The binder covers a patch of helix and neighbouring loops on an ArsR family transcriptional regulator from Pseudomonas, a surface that mixes acidic, small polar and hydrophobic side chains. All structures and binding verdicts here come from computation, and none from experiment.

Target sequence: MKRNNLLAKEILEMVSTEDNSGGGLYRSEIFGIFTERYAHQGAGLEPAVSYHLHLLETAGFVKVTRTDHDEDNFEMTWAGHDFIEAN

Starting binder, a 92-residue minibinder: GPLAADERIERVFVALVSVAKDGKTFELFVVAVIRDKDGNHRKVPSYVDVPTADLEKDTVRLRLADGVPVTLPAAVLRQAYDQNTTVEYRVQ

Predicted structure:
Amino acid sequence: MKRNNLLAKEILEMVSTEDNSGGGLYRSEIFGIFTERYAHQGAGLEPAVSYHLHLLETAGFVKVTRTDHDEDNFEMTWAGHDFIEAN
Amino acid sequence: GPLAADERIERVFVALVSVAKDGKTFELFVVAVIRDKDGNHRKVPSYVDVPTADLEKDTVRLRLADGVPVTLPAAVLRQAYDQNTTVEYRVQ
């Protein structure tokens, strides 16, 4: 699967703007927001979002807390803010 | 109670986790996003077991962590169940 910089940035911005409590977003919250925004068109969106969440983790732009049943929590990092502000 | 008088549930995210082997129950991951009168938010994440028969109802009442009550249209649960997707429900 190819890296899509627009999707990666949109996910990262979502983690920043939708986390009003400061504790990060659960995977279900991220998927739910994307599903609402894009009126989901088949099975391609969730695998692409998952792939980009992994890329953002490996780039150090989100901190991931693993939970049971694959319901991970994603928190913005300082480097993630720097990336958004530079691009 | 588990909600303060000035708190309301603003949004609920519902995701199917699993269906029991006998098909009589299913497990949801539910996040209730709660807002107070001052605009402060808090979240209640919960795994909830639900009888599959509840999909036939009009509404379903869930009991989340710390006893937080959430009432949802069963259509929200059916969408999560049938499509295996996360559903965001905005509480009116």
């Amino acid at each position: 699967m190819k890296r899509n910089n627009l999707l990666a940035k949109e996910i990262l911005e979502m983690v920043s703007t939708e986390d009003n409590s400061g504790g990060g977003l659960y995977r279900s919250e991220i998927f739910g927001i994307f599903t609402e925004r894009y009126a989901h068109q088949g099975a391609g969106l969730e695998p692409a979002v998952s792939y980009h969440l992994h890329l953002l983790e490996t780039a150090g732009f989100v901190k991931v807390t693993r939970t049971d049943h694959d319901e991970d929590n994603f928190e913005m990092t300082w480097a993630g803010h720097d990336f958004i502000e530079a691009n | 109670g588990p909600l303060a008088a000035d708190e309301r549930i603003e949004r609920v995210f519902v995701a199917l986790v699993s269906v029991a082997k006998d098909g009589k129950t299913f497990e949801l991951f539910v996040v209730a996003v709660i807002r107070d009168k001052d605009g402060n938010h808090r979240k209640v994440p919960s795994y909830v077991d639900v009888p599959t028969a509840d999909l036939e109802k009009d509404t379903v009442r869930l009991r989340l962590a710390d006893g937080v009550p959430v009432t949802l249209p069963a259509a929200v649960l059916r969408q999560a169940y049938d499509q295996n997707t996360t559903v965001e429900y905005r509480v009116q």

Each round mutates the template, meaning the best design so far. The first template is the starting binder, which has no reliable modelled position on the target.

## Round 1: Glu27Phe

What happens when Glu27Phe swaps an acid for an aromatic ring on the binder's second strand?

Prediction: The variant scores below the template. Neither design is placed reliably, so contacts cannot explain the drop.

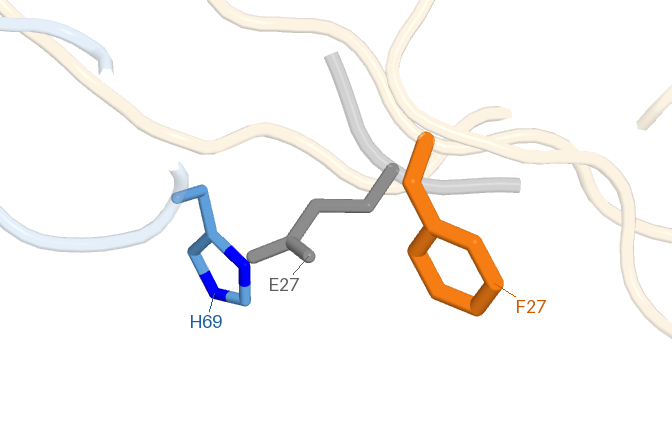
Glu27Phe is shown with target His69, with the old side chain gray, the new one orange and target residues blue. Each close-up shows one of several predicted models, with close polar atoms joined by dashes; the text counts only contacts that most of the models share.

## Round 2: His41Tyr and Lys43Thr

How do His41Tyr and Lys43Thr fare together on the binder's third strand?

Prediction: The pair scores below the template. It enlarges one ring and removes a positive charge, but the binding geometry stays uncertain and neither mutation can be singled out.

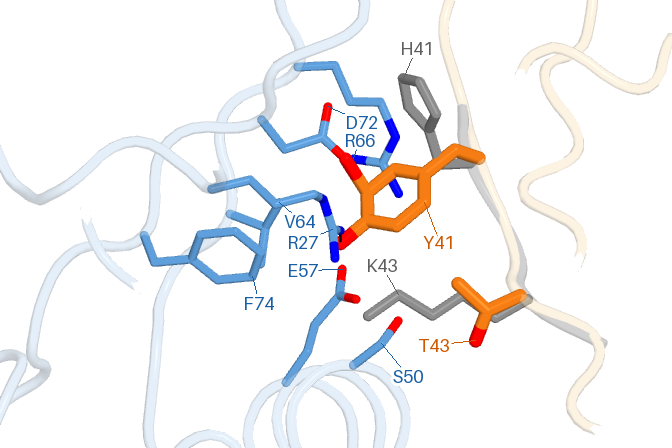
His41Tyr and Lys43Thr appear with target Arg27, Ser50, Glu57, Val64, Arg66, Asp72 and Phe74, the old binder overlaid on the new pose.

## Round 3: Phe29Asn

What does Phe29Asn do on the binder's second strand?

Prediction: It scores below the template. A small polar amide replaces a hydrophobic ring, with no trustworthy contacts to interpret before or after.

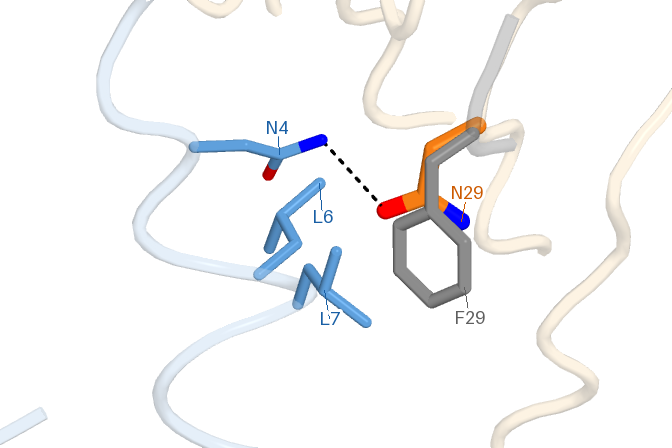
Phe29Asn appears with target Asn4, Leu6 and Leu7, the old binder overlaid on the new pose.

## Round 4: Glu27Ser and Val31Ser

What if Glu27Ser and Val31Ser put two serines on that same strand?

Prediction: Together they score below the template. The binder still has no settled position, and the two effects cannot be separated.

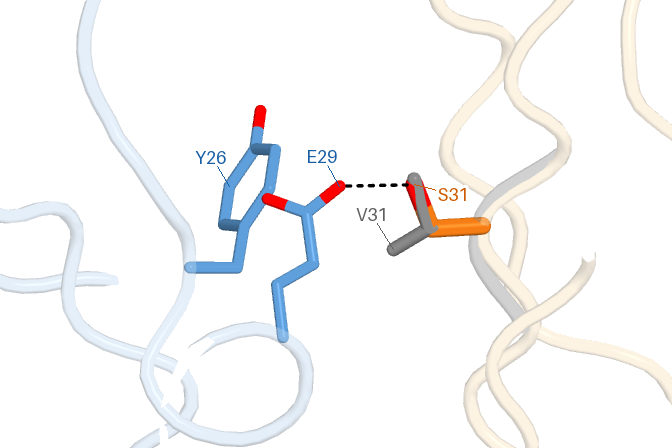
Val31Ser is shown with target Tyr26 and Glu29.

## Round 5: Thr86Ala

What follows when Thr86Ala trims a side chain in a binder loop?

Prediction: The modelled interface improves greatly, and the variant becomes the template. The binder now takes a well-defined position, with Ala86 resting against target Ser28 and Phe31. A lone methyl group probably fits this helical surface better than threonine's branched, partly polar side chain.

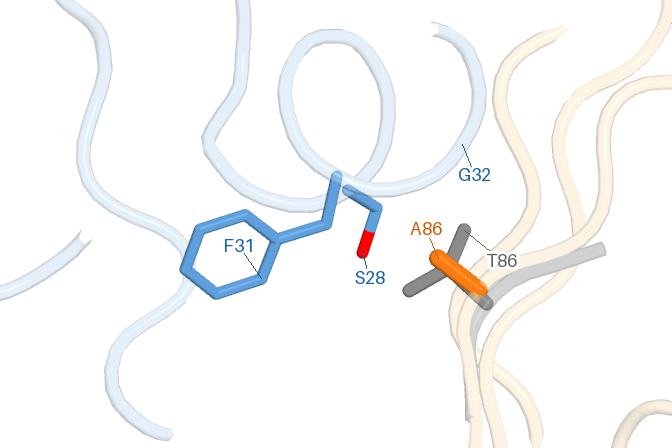
Thr86Ala is shown with target Ser28, Phe31 and Gly32.

## Round 6: Glu88Trp

How does Glu88Trp fare on the binder's sixth strand?

Prediction: It scores far below the template. The glutamate only grazes target Gly32, Ile33 and Glu36, and with tryptophan the binder loses its defined placement. The bulky ring probably lacks room against the helix.

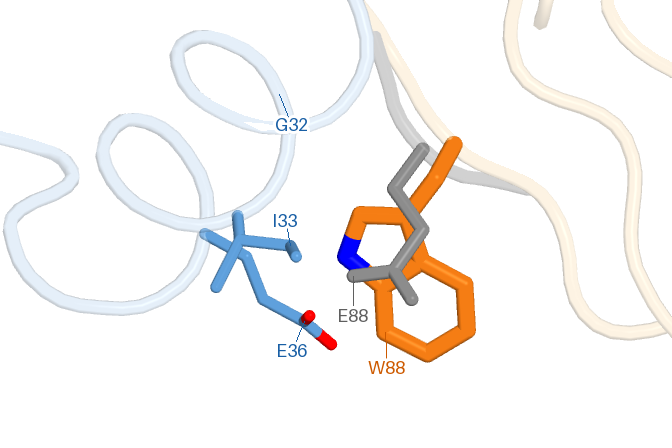
Glu88Trp is shown with target Gly32, Ile33 and Glu36.

## Round 7: Val31Gly

What happens when Val31Gly removes a side chain from the binder's second strand?

Prediction: The modelled interface deteriorates sharply. Valine nestles against target Tyr26 and Glu29, whereas the glycine variant cannot be placed reliably. Lost packing and a more flexible strand may both contribute.

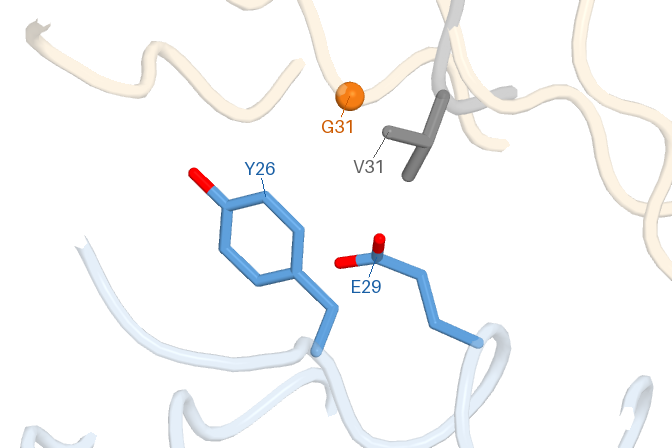
Val31Gly is shown with target Tyr26 and Glu29.

## Round 8: Thr85Val

What comes of Thr85Val, which exchanges a hydroxyl for a methyl in the binder loop?

Prediction: It scores above the template and is carried forward. Threonine hydrogen-bonds to target Glu46, while valine only brushes that residue and Thr35. The backbone of binder Ala86 gains a hydrogen bond to target Thr35. Elsewhere, binder Val17 loses contact with target His69, and binder Tyr47 loses its hydrogen bond to the target Asp68 backbone. Better seating of the loop may outweigh these losses.

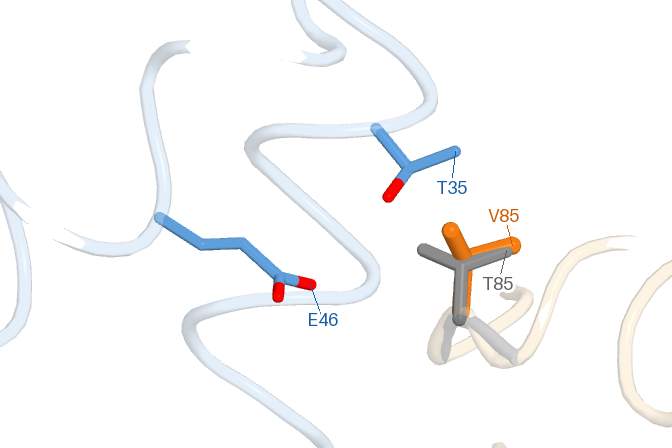
Thr85Val is shown with target Thr35 and Glu46.

## Round 9: Val19Glu and Glu88Ala

What if Val19Glu adds an acid to the binder's first strand while Glu88Ala removes one from the sixth?

Prediction: The modelled interface improves, and both mutations join the template. Binder position 19 makes no lasting target contact either way. Glu88 sits near the similarly charged target Glu36, whereas Ala88 fits against target Gly32 and Glu36. Salt bridges form from binder Arg11 to target Glu36 and from binder Lys43 to target Asp19, and binder Val17 again meets target His69. Relief of charge repulsion is a plausible cause, though neither mutation is tested alone.

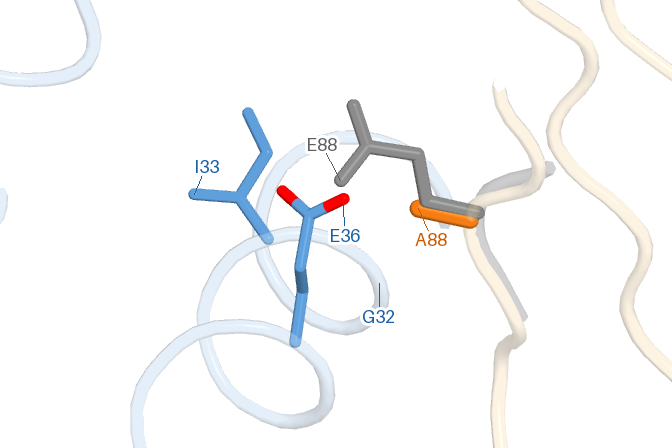
Glu88Ala is shown with target Gly32, Ile33 and Glu36.

## Round 10: Val85Arg and Ala86Leu

How does the binder loop respond to Val85Arg with Ala86Leu?

Prediction: The pair scores far below the template. Val85 now lies against target Ala43, but arginine merely skims target Thr35. Leu86 keeps alanine's contacts with target Ser28 and Phe31 while losing the backbone hydrogen bond to Thr35. Binder Phe13 gains contact with target Gly32, and binder Arg90 forms a salt bridge with target Glu36, without compensating. Either larger side chain, or both, may unseat the loop.

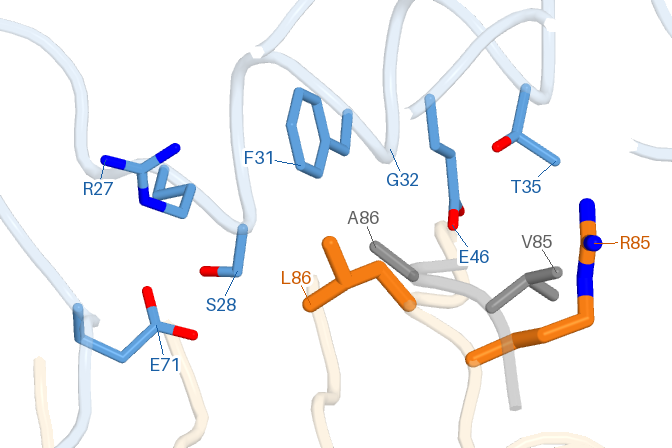
Val85Arg and Ala86Leu are shown with target Arg27, Ser28, Phe31, Gly32, Thr35, Glu46 and Glu71.

## Round 11: Val85Ile

What does one extra carbon, from Val85Ile, do in this loop?

Prediction: The variant scores about level with the template, which keeps valine. Packing against target Ala43 gives way to glancing contact with Thr35 and Ala43, so the added carbon seems tolerated without being useful.

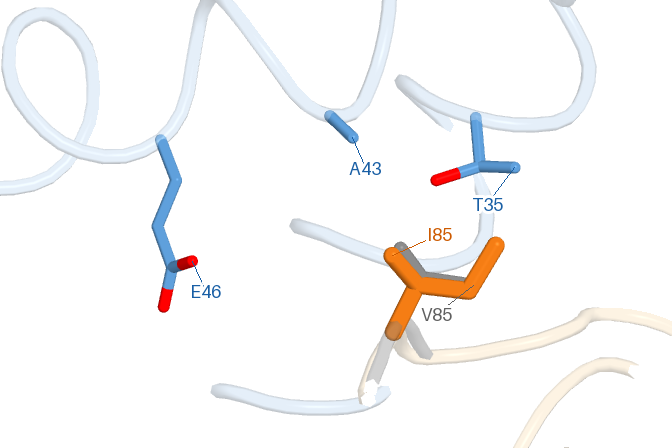
Val85Ile is shown with target Thr35, Ala43 and Glu46.

## Round 12: Glu27Ser

How does Glu27Ser fare by itself on the binder's second strand?

Prediction: The modelled interface holds about steady, and the template stays. Glutamate only just reaches target His69 and serine makes no persistent contact, suggesting that this position contributes little.

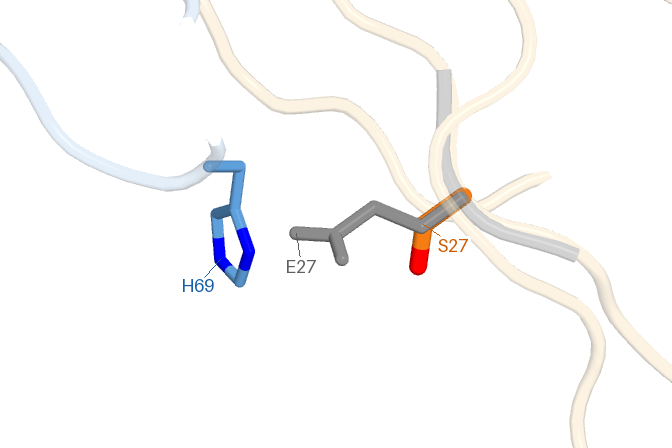
Glu27Ser is shown with target His69.

## Round 13: Val87Tyr

What happens when Val87Tyr puts a ring on the binder's sixth strand?

Prediction: The modelled interface deteriorates. Valine lightly touches target Gly32, and tyrosine adds only a faint contact with Thr35. Neighbouring binder Ala88 loses its packing against target Glu36, so the ring may nudge the strand out of place.

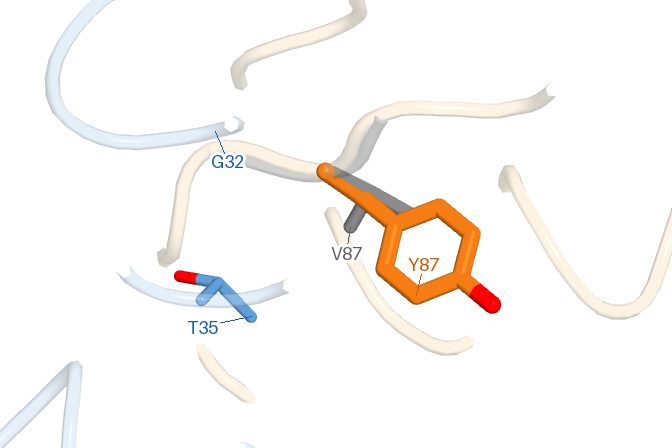
Val87Tyr is shown with target Gly32 and Thr35.

## Round 14: Ala15Arg

What does Ala15Arg, a new positive charge on the binder's first strand, bring?

Prediction: It scores about the same as the template and is not kept. Alanine scarcely reaches target Ser28 and Glu71. Arginine lies against Ser28, hydrogen-bonds to it and to the target His69 backbone, and forms a salt bridge with Glu71. These contacts do not explain the tie, though ordering and desolvating a long charged side chain may offset them.

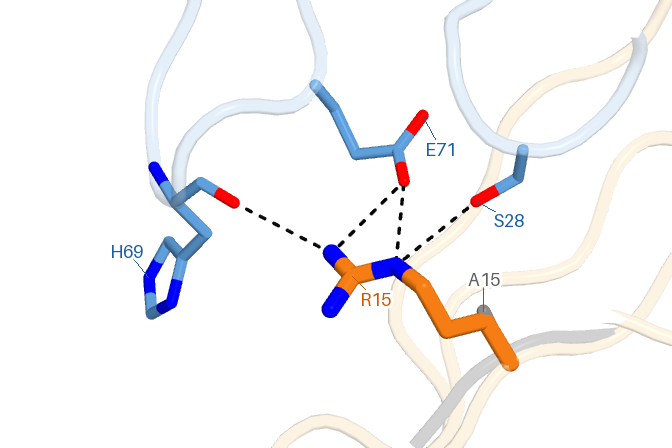
Ala15Arg is shown with target Ser28, His69 and Glu71.

## Round 15: Ala15Asn and Phe29Tyr

What if Ala15Asn and Phe29Tyr add polar groups to the binder's first two strands?

Prediction: The combination scores below the template. Asn15 turns alanine's faint contact with target Ser28 into a hydrogen bond, and Tyr29 keeps phenylalanine's packing against target Tyr26, Ser28 and Glu71. However, binder Val17 parts from target His69, and binder Ala88 from target Glu36. The binder may shift slightly, through either mutation.

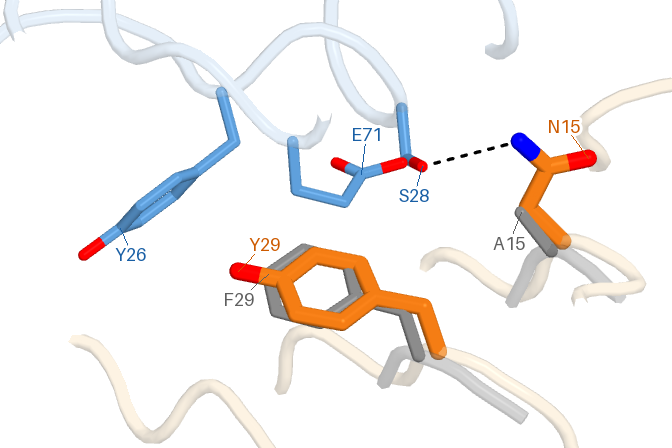
Ala15Asn and Phe29Tyr are shown with target Tyr26, Ser28 and Glu71.

## Round 16: Phe29Tyr and Ala86Tyr

How does Phe29Tyr fare alongside Ala86Tyr in the binder loop?

Prediction: The modelled interface deteriorates. Tyr29 stays against target Glu71 and hydrogen-bonds to it, but leaves Tyr26 and Ser28. Tyr86 retains alanine's contacts and adds a backbone hydrogen bond to target Glu46. Binder Phe13 gains packing with target Ser28 and Gly32, as does binder Lys43 with target Tyr26. Meanwhile binder Val17, Val31 and His41 lose target His69, Glu29 and Ser21, respectively. This rearrangement apparently costs more than it gains, with neither mutation isolated as the cause.

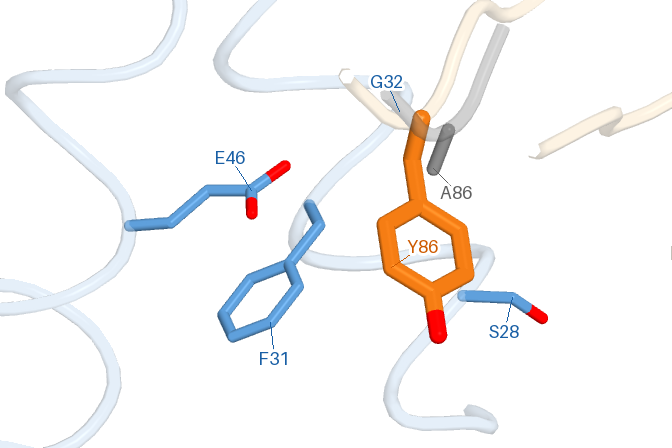
Ala86Tyr is shown with target Ser28, Phe31, Gly32 and Glu46.

## What this target wants

The best design is the template from round 9. It carries Val19Glu, Thr85Val, Thr86Ala and Glu88Ala, and scores far above the start with a confidently predicted interface.

Final binder: GPLAADERIERVFVALVSEAKDGKTFELFVVAVIRDKDGNHRKVPSYVDVPTADLEKDTVRLRLADGVPVTLPAAVLRQAYDQNVAVAYRVQ

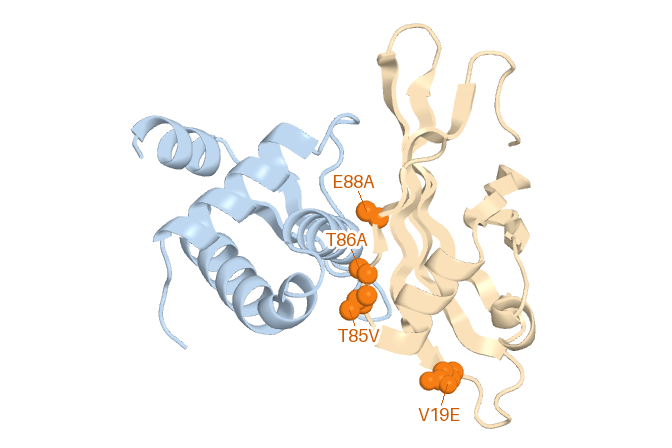
The whole final complex shows the target in pale blue, the binder in pale orange and side chains that differ from the start as orange spheres.

The predictions favor small side chains against the target helix. Binder Ala86 meets target Ser28 and Phe31 while its backbone hydrogen-bonds to Thr35, and binder Ala88 fits over target Gly32 and Glu36. Valine or isoleucine suits binder position 85, and valine suits 87.

They also favor keeping the strands' hydrophobic contacts: binder Phe29, Val31 and Pro45 around target Tyr26, binder Phe13 against target Glu29 and Ile33, and binder Val17 and Tyr47 against target His69. Binder His41 covers target Asn20 and Ser21. Positive side chains complement the acids, with binder Arg11 pairing with target Glu18 and Glu36, and binder Lys43 with target Asp19 and Glu29.

In the binder, the predictions argue against glycine at 31, threonine at 86, tyrosine at 87 and tryptophan at 88. Paired mutations also cast doubt on an acid at 88, tyrosine at 29 and bulky residues at 85 or 86. Overall, they favor a close fit over simply adding polar contacts.